Student: How can a minibinder cover a patch where oily side chains sit among charged lysines? That is the problem on this MD-2-related lipid-recognition domain-containing protein from Opisthorchiidae.

Target: MQTIILLIGVCCCSQVRGQPKWKDCSDRTGVVTTFTIKECPREPCVLAAGHKITGRIEFVSTRSHKDVVIWMSIPIVFGLRKWIKLPYPYSDGCRYATPHCPIQRGLKYTVEVQAIVPKVKYNGSAQLSLYDSKNYKIVCVDLRLIIQ

Starting binder: QNDLFDEEFVKEIEDHVKSMGDYYAITERIDSDGDGVPPIVIIRIYDKNDNLVFTITIHLKEQGLFIIEYKQ

Tutor: Every structure and binding outcome here comes from computation rather than experiment. Residues we mention from 74 upward are the target's; lower numbers are the binder's. Initially, the binder's helix and sheet surround I76, V77, F78 and L80, while its opening loop reaches K82, I84, P118 and V120. Each variant is compared with the template, the best design so far.

Student: What about Y23M with I68L? Y23 rests against F78, and I68 grazes I76.

Tutor: The pair is predicted to impair binding. M23 still meets F78, and L68 brushes I74, I76 and K121. Methionine may suit F78 less than a ring does, but neither replacement is isolated.

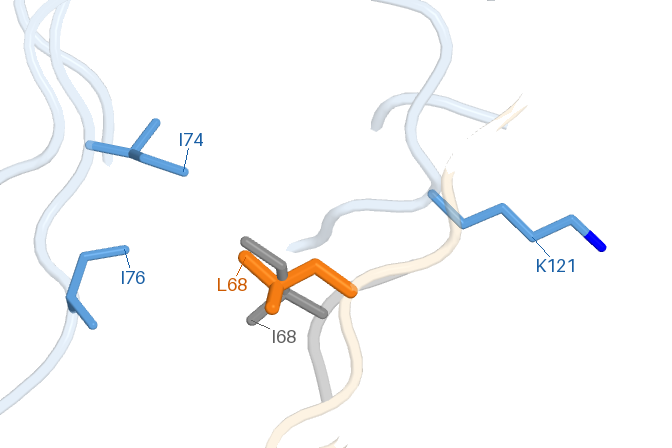
I68L beside target I74, I76 and K121, with the old side chain gray, the new orange and target residues blue. Each close-up shows one of several predicted models, with close polar atoms joined by dashes; only those that persist from model to model count as bonds in the text.

Student: And V10I in the helix with E62D in a loop? Neither original residue holds a steady target contact.

Tutor: The modelled interface improves, and this becomes the template. Neither new residue engages the target, but L65 now meets K119 and V120, suggesting an indirect effect.

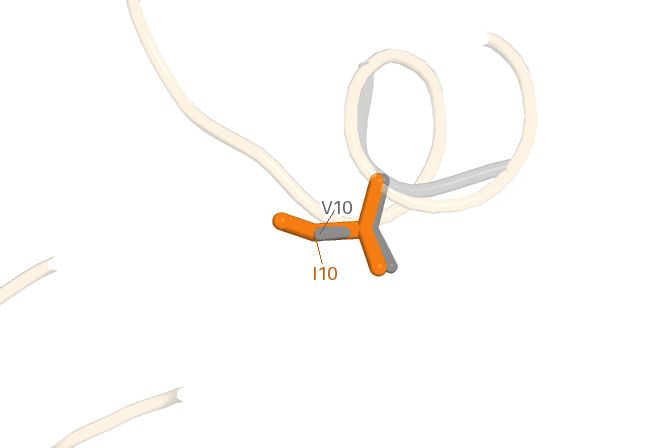
V10I, with no target residue near enough to draw.

Student: What of F5L, E12Q and I67V? The originals touch K82, L80 and K121, respectively.

Tutor: They are predicted to diminish binding. L5 disengages and Q12 only grazes L80, though V67 keeps K121. L4 loses its backbone hydrogen bond to K82, and L65 leaves K121. The smaller L5 may loosen the opening loop.

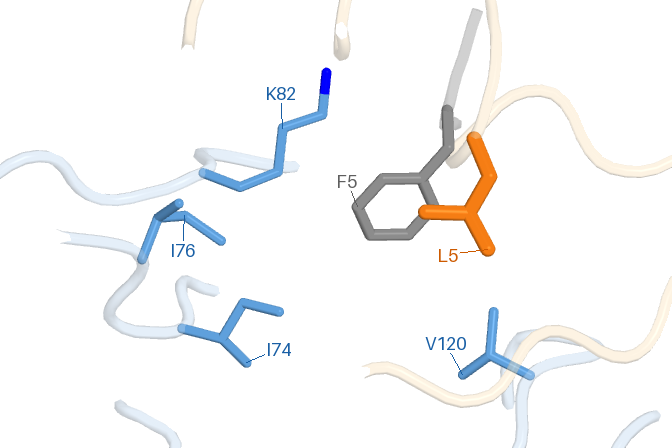
F5L near target I74, I76, K82 and V120.

Student: How about Y23M with Y70K? Y23 meets F78, while Y70 lies against I76 and hydrogen-bonds to the P75 backbone.

Tutor: The modelled interface deteriorates sharply. M23 keeps F78, but K70 makes neither tyrosine contact. Elsewhere, contacts rearrange, with H16 no longer lying against F78 and L65 leaving K119 and V120. Losing Y70 may shift this template's fit.

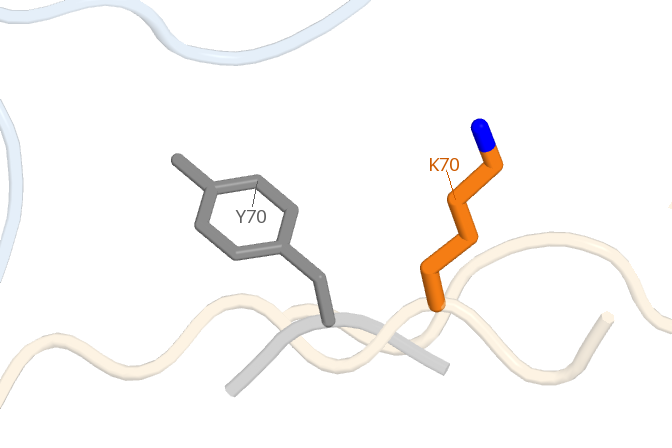
Y70K, with the old binder overlaid on the new pose and no target residue within drawing range.

Student: Suppose we take L4I and D35N? L4 touches I84 and bonds to K82 through its backbone; D35 has no stable target partner.

Tutor: This variant is predicted to impair binding. I4 touches K82, I84 and P118, but the backbone hydrogen bond disappears, as does Y70's bond to P75. Those losses may outweigh the added packing.

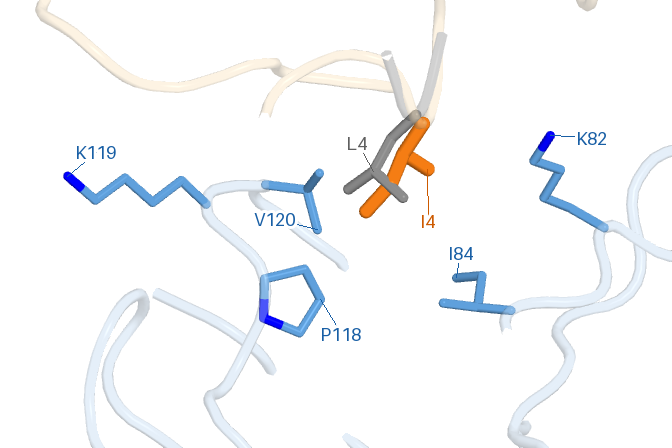
L4I among target K82, I84, P118, K119 and V120.

Student: What happens with M20K and F66D? M20 touches F78. F66, in the fourth strand, meets V120 and forms backbone hydrogen bonds with K119 and K121.

Tutor: They are predicted to boost binding, and both carry forward. K20 keeps F78, probably through its hydrocarbon stem, and L4 gains V120, while D66 disengages and Y70 leaves I76. The contacts hardly explain the gain, though aspartate might favor the lysine-rich surroundings at a distance.

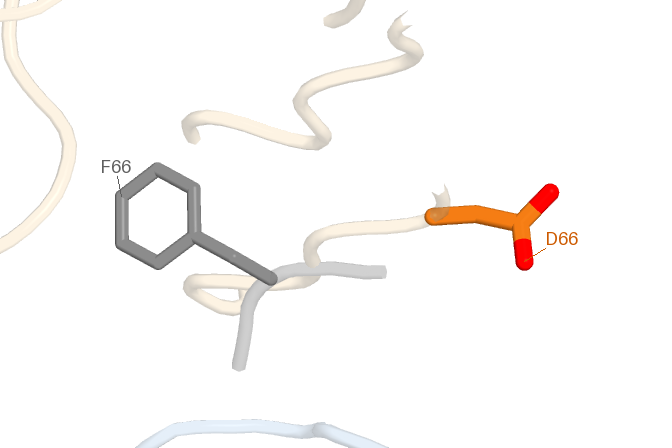
F66D, with the old binder overlaid on the new pose and no target residue close enough to show.

Student: And L4I, H59D and Y70H? L4 now touches I84, P118 and V120 and bonds to K82. H59 and Y70 have no lasting target contacts in this template.

Tutor: The modelled interface improves, so all three enter the template. I4 keeps those contacts, this time including the hydrogen bond, while D59 and H70 stay unengaged. Added negative charge may help, but no single replacement can take the credit.

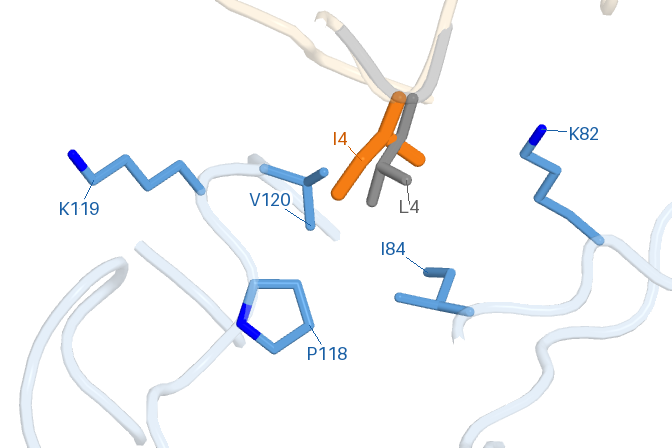
L4I beside target K82, I84, P118, K119 and V120.

Student: What about I13L with L65F? I13 touches I76; L65 meets Y122 and pairs with K121's backbone.

Tutor: Together they are predicted to diminish binding. Both keep their partners, with L13 adding L80 and F65 adding I76. However, E12 loses L80, I67 loses I76 and Q63 loses V120, so the newcomers may displace their neighbors.

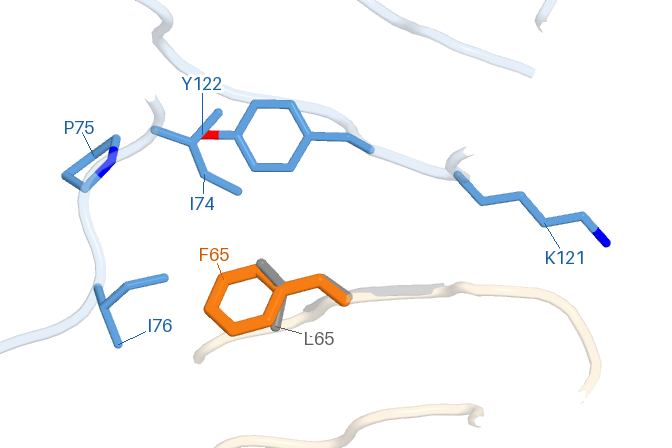
L65F near target I74, P75, I76, K121 and Y122.

Student: How do F9Y, K20Y and D62F fare? F9 lies against I76 and K82, K20 against F78, and D62 against K121.

Tutor: The modelled interface deteriorates. Y9 keeps its partners and Y20 adds a hydrogen bond to F78's backbone, but F62 only skims K121. Removing an acid beside lysine may cost something, as may the packing lost at I74, L80 and P118.

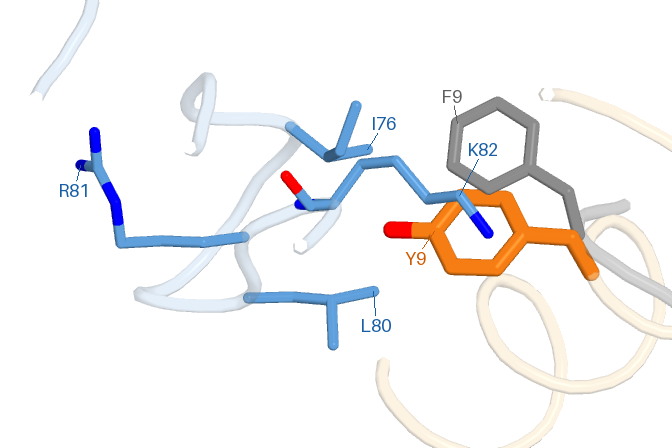
F9Y beside target I76, L80, R81 and K82.

Student: And Y23M with Q63E? Y23 contacts F78; Q63 touches V120 and pairs with K121's backbone.

Tutor: This is predicted to impair binding severely. M23 retains F78, but E63 merely brushes K119 and V120, without the backbone bond. Extra negative charge apparently cannot make up for lost strand pairing, though M23 may contribute too.

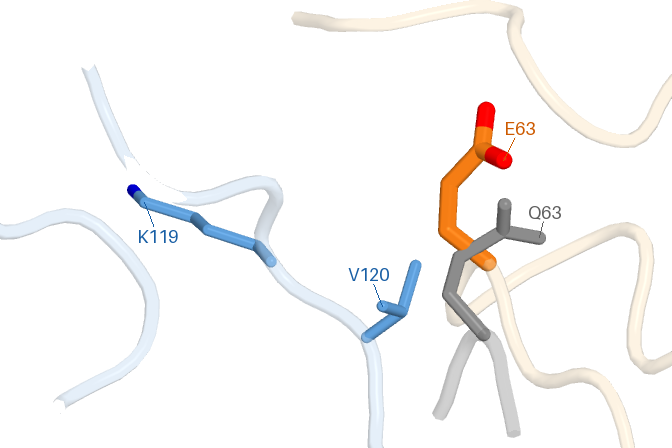
Q63E near target K119 and V120.

Student: What of A25S and D62K? A25 has no steady hold on the target, and D62 meets K121.

Tutor: They are predicted to diminish binding. S25 remains unengaged, and K62 only grazes K119 and K121. Repulsion between lysines is a plausible cause.

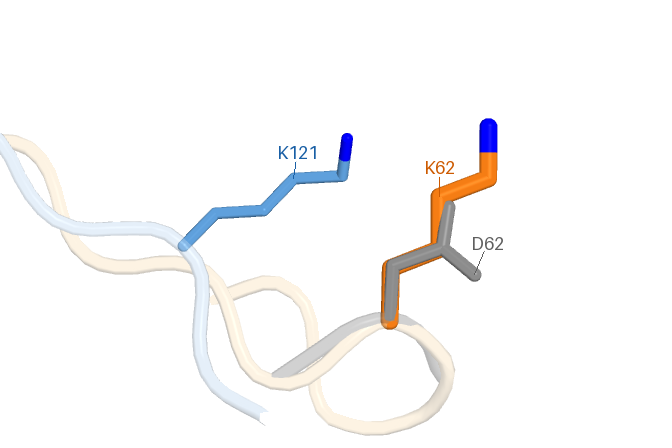
D62K beside target K121.

Student: How about F5Y with K20H? F5 now contacts I74 and V120, and K20 contacts F78.

Tutor: Here the modelled interface deteriorates. H20 keeps F78, while Y5 holds V120 but loses I74. The added hydroxyl may fit poorly in this oily spot.

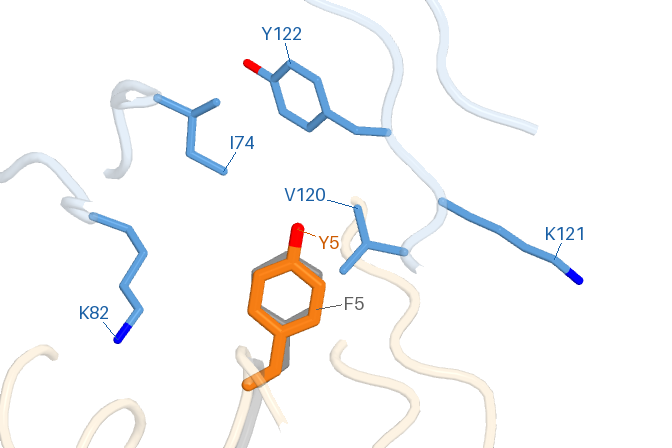
F5Y among target I74, K82, V120, K121 and Y122.

Student: What follows from E12F, I45P and L65I? E12 touches L80, I45 touches V77 and F78, and L65 meets Y122 and bonds to K121.

Tutor: They are predicted to diminish binding greatly. F12 keeps L80, but P45 loses V77, and I65 retains Y122 without the K121 bond. Proline lacks a backbone NH and may distort the second strand.

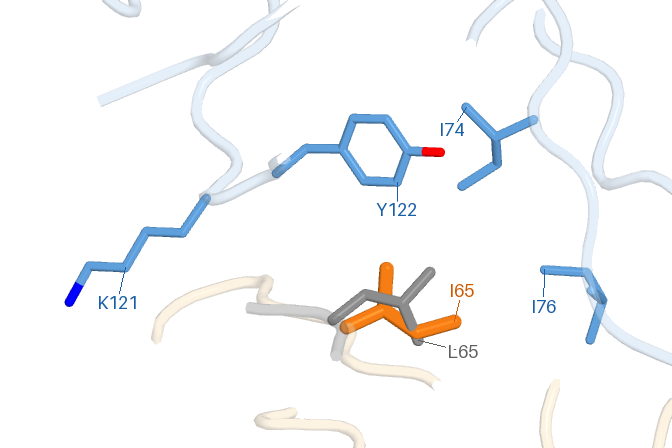
L65I near target I74, I76, K121 and Y122.

Student: And F5Y with V17Y? F5 sits against I74 and V120, and V17 against F78.

Tutor: The modelled interface deteriorates drastically. The binder cannot be placed reliably, so its contacts are unknown. A bulky tyrosine at 17 might crowd F78, but that is conjecture.

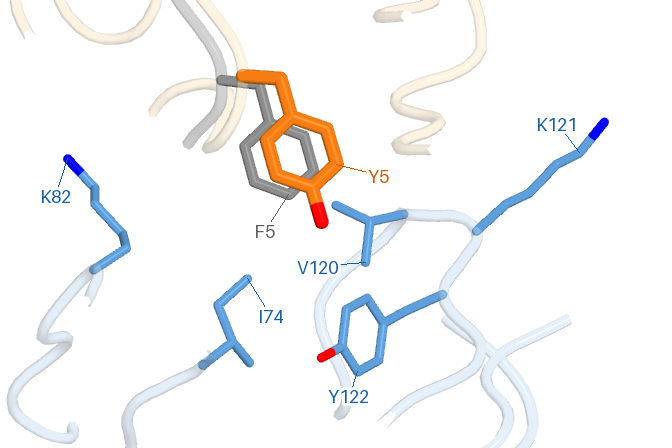
F5Y with target I74, K82, V120, K121 and Y122.

Student: What about F9S and Y23I? F9 covers I76 and K82, while Y23 meets F78.

Tutor: This variant is predicted to impair binding. S9 hydrogen-bonds to K82 but gives up I76. I23 keeps F78, yet V17 and K20 lose it, and F5 leaves I74. Smaller side chains probably loosen the hydrophobic enclosure.

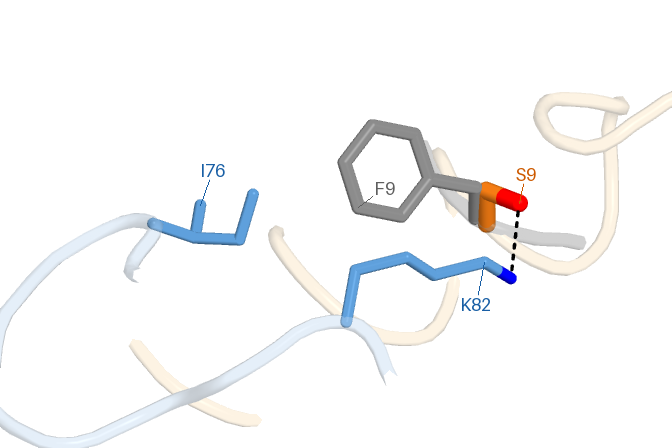
F9S beside target I76 and K82.

Student: And F9Q with D62V, where the originals meet I76 and K82, and K121, respectively?

Tutor: The pair is predicted to impair binding heavily. Q9 touches and hydrogen-bonds to K82 but loses I76, F5 again leaves I74, and V62 meets K121 without a charge. A polar bond seems a poor trade for the ring and the acid.

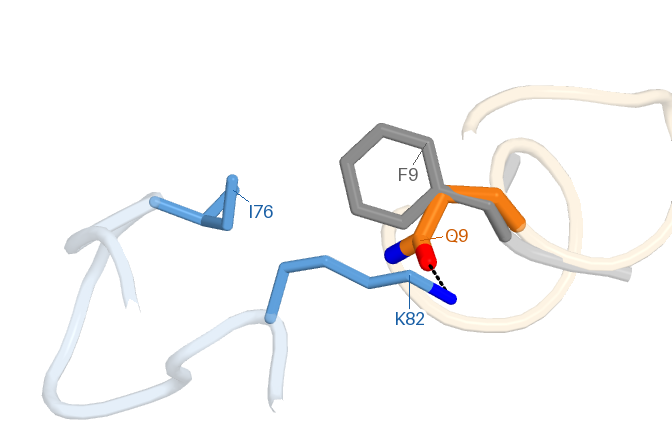
F9Q near target I76 and K82.

Student: How do I4L and Y23D behave? I4 touches I84, P118 and V120 and bonds to K82; Y23 rests on F78.

Tutor: The modelled interface deteriorates. L4 keeps the packing but drops the hydrogen bond. D23 still meets F78, though a carboxylate is probably a poor partner for that ring.

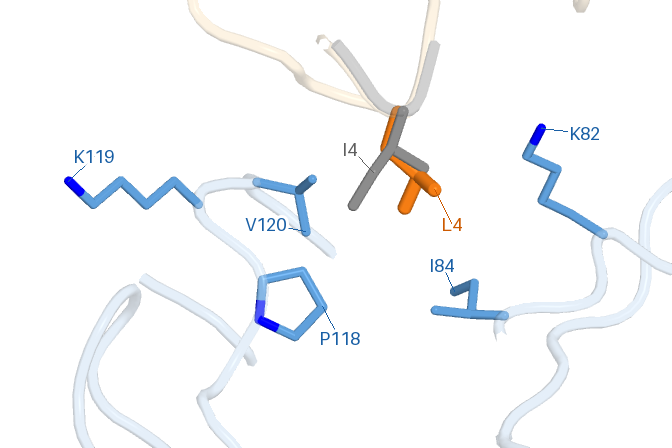
I4L among target K82, I84, P118, K119 and V120.

Student: What about I4F, F5L and Y23R? I4 and Y23 have those same partners, and F5 touches I74 and V120.

Tutor: They are predicted to diminish binding. F4 adds packing against I74 and K82 but lacks the backbone bond. L5 loses I74, Q63 leaves V120, and R23 keeps F78. Moving the ring along the loop may disturb its seating.

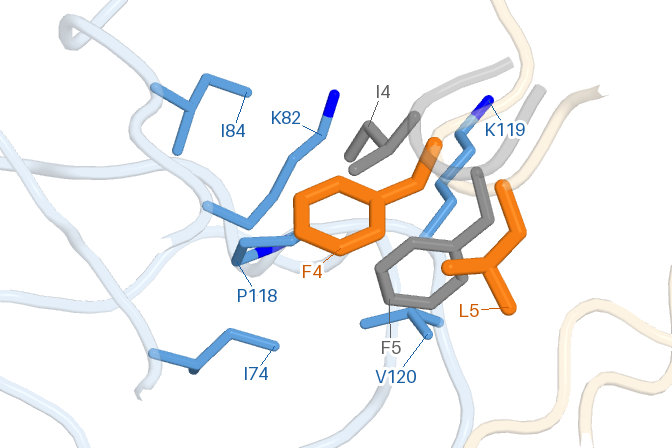
I4F and F5L near target I74, K82, I84, P118, K119 and V120.

Student: Which design comes out best overall?

Tutor: The template carrying L4I, V10I, M20K, H59D, E62D, F66D and Y70H. Together these are predicted to improve binding greatly over the start, and the interface is modelled with confidence.

Final binder: QNDIFDEEFIKEIEDHVKSKGDYYAITERIDSDGDGVPPIVIIRIYDKNDNLVFTITIDLKDQGLDIIEHKQ

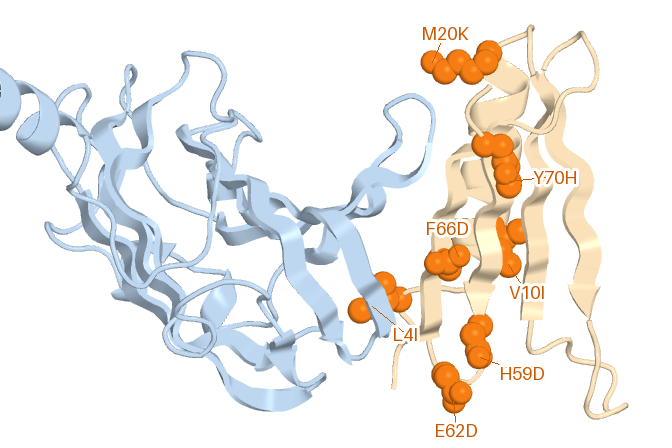
The final complex, with the target pale blue, the binder pale orange and side chains that differ from the start as orange spheres.

Student: So what does this target want from a binder?

Tutor: The predictions favor a largely hydrophobic enclosure: F9, I13 and I67 against I76; I45, F54 and I56 around V77; and V17, K20 and Y23 around F78. H16 bonds to F78's backbone and joins E12 against L80. In the opening loop, they favor an aliphatic residue at 4 that keeps its backbone bond to K82, and phenylalanine at 5 against I74 and V120. Near K121, they favor backbone pairing through Q63 and L65, with aspartate at 62.

They disfavor replacing the rings at 5, 9 and 23, tyrosine at 17, proline at 45, lysine at 62, and even an acid at 63 that loses the pairing. Because the replacements always come in groups, each of these preferences remains an inference.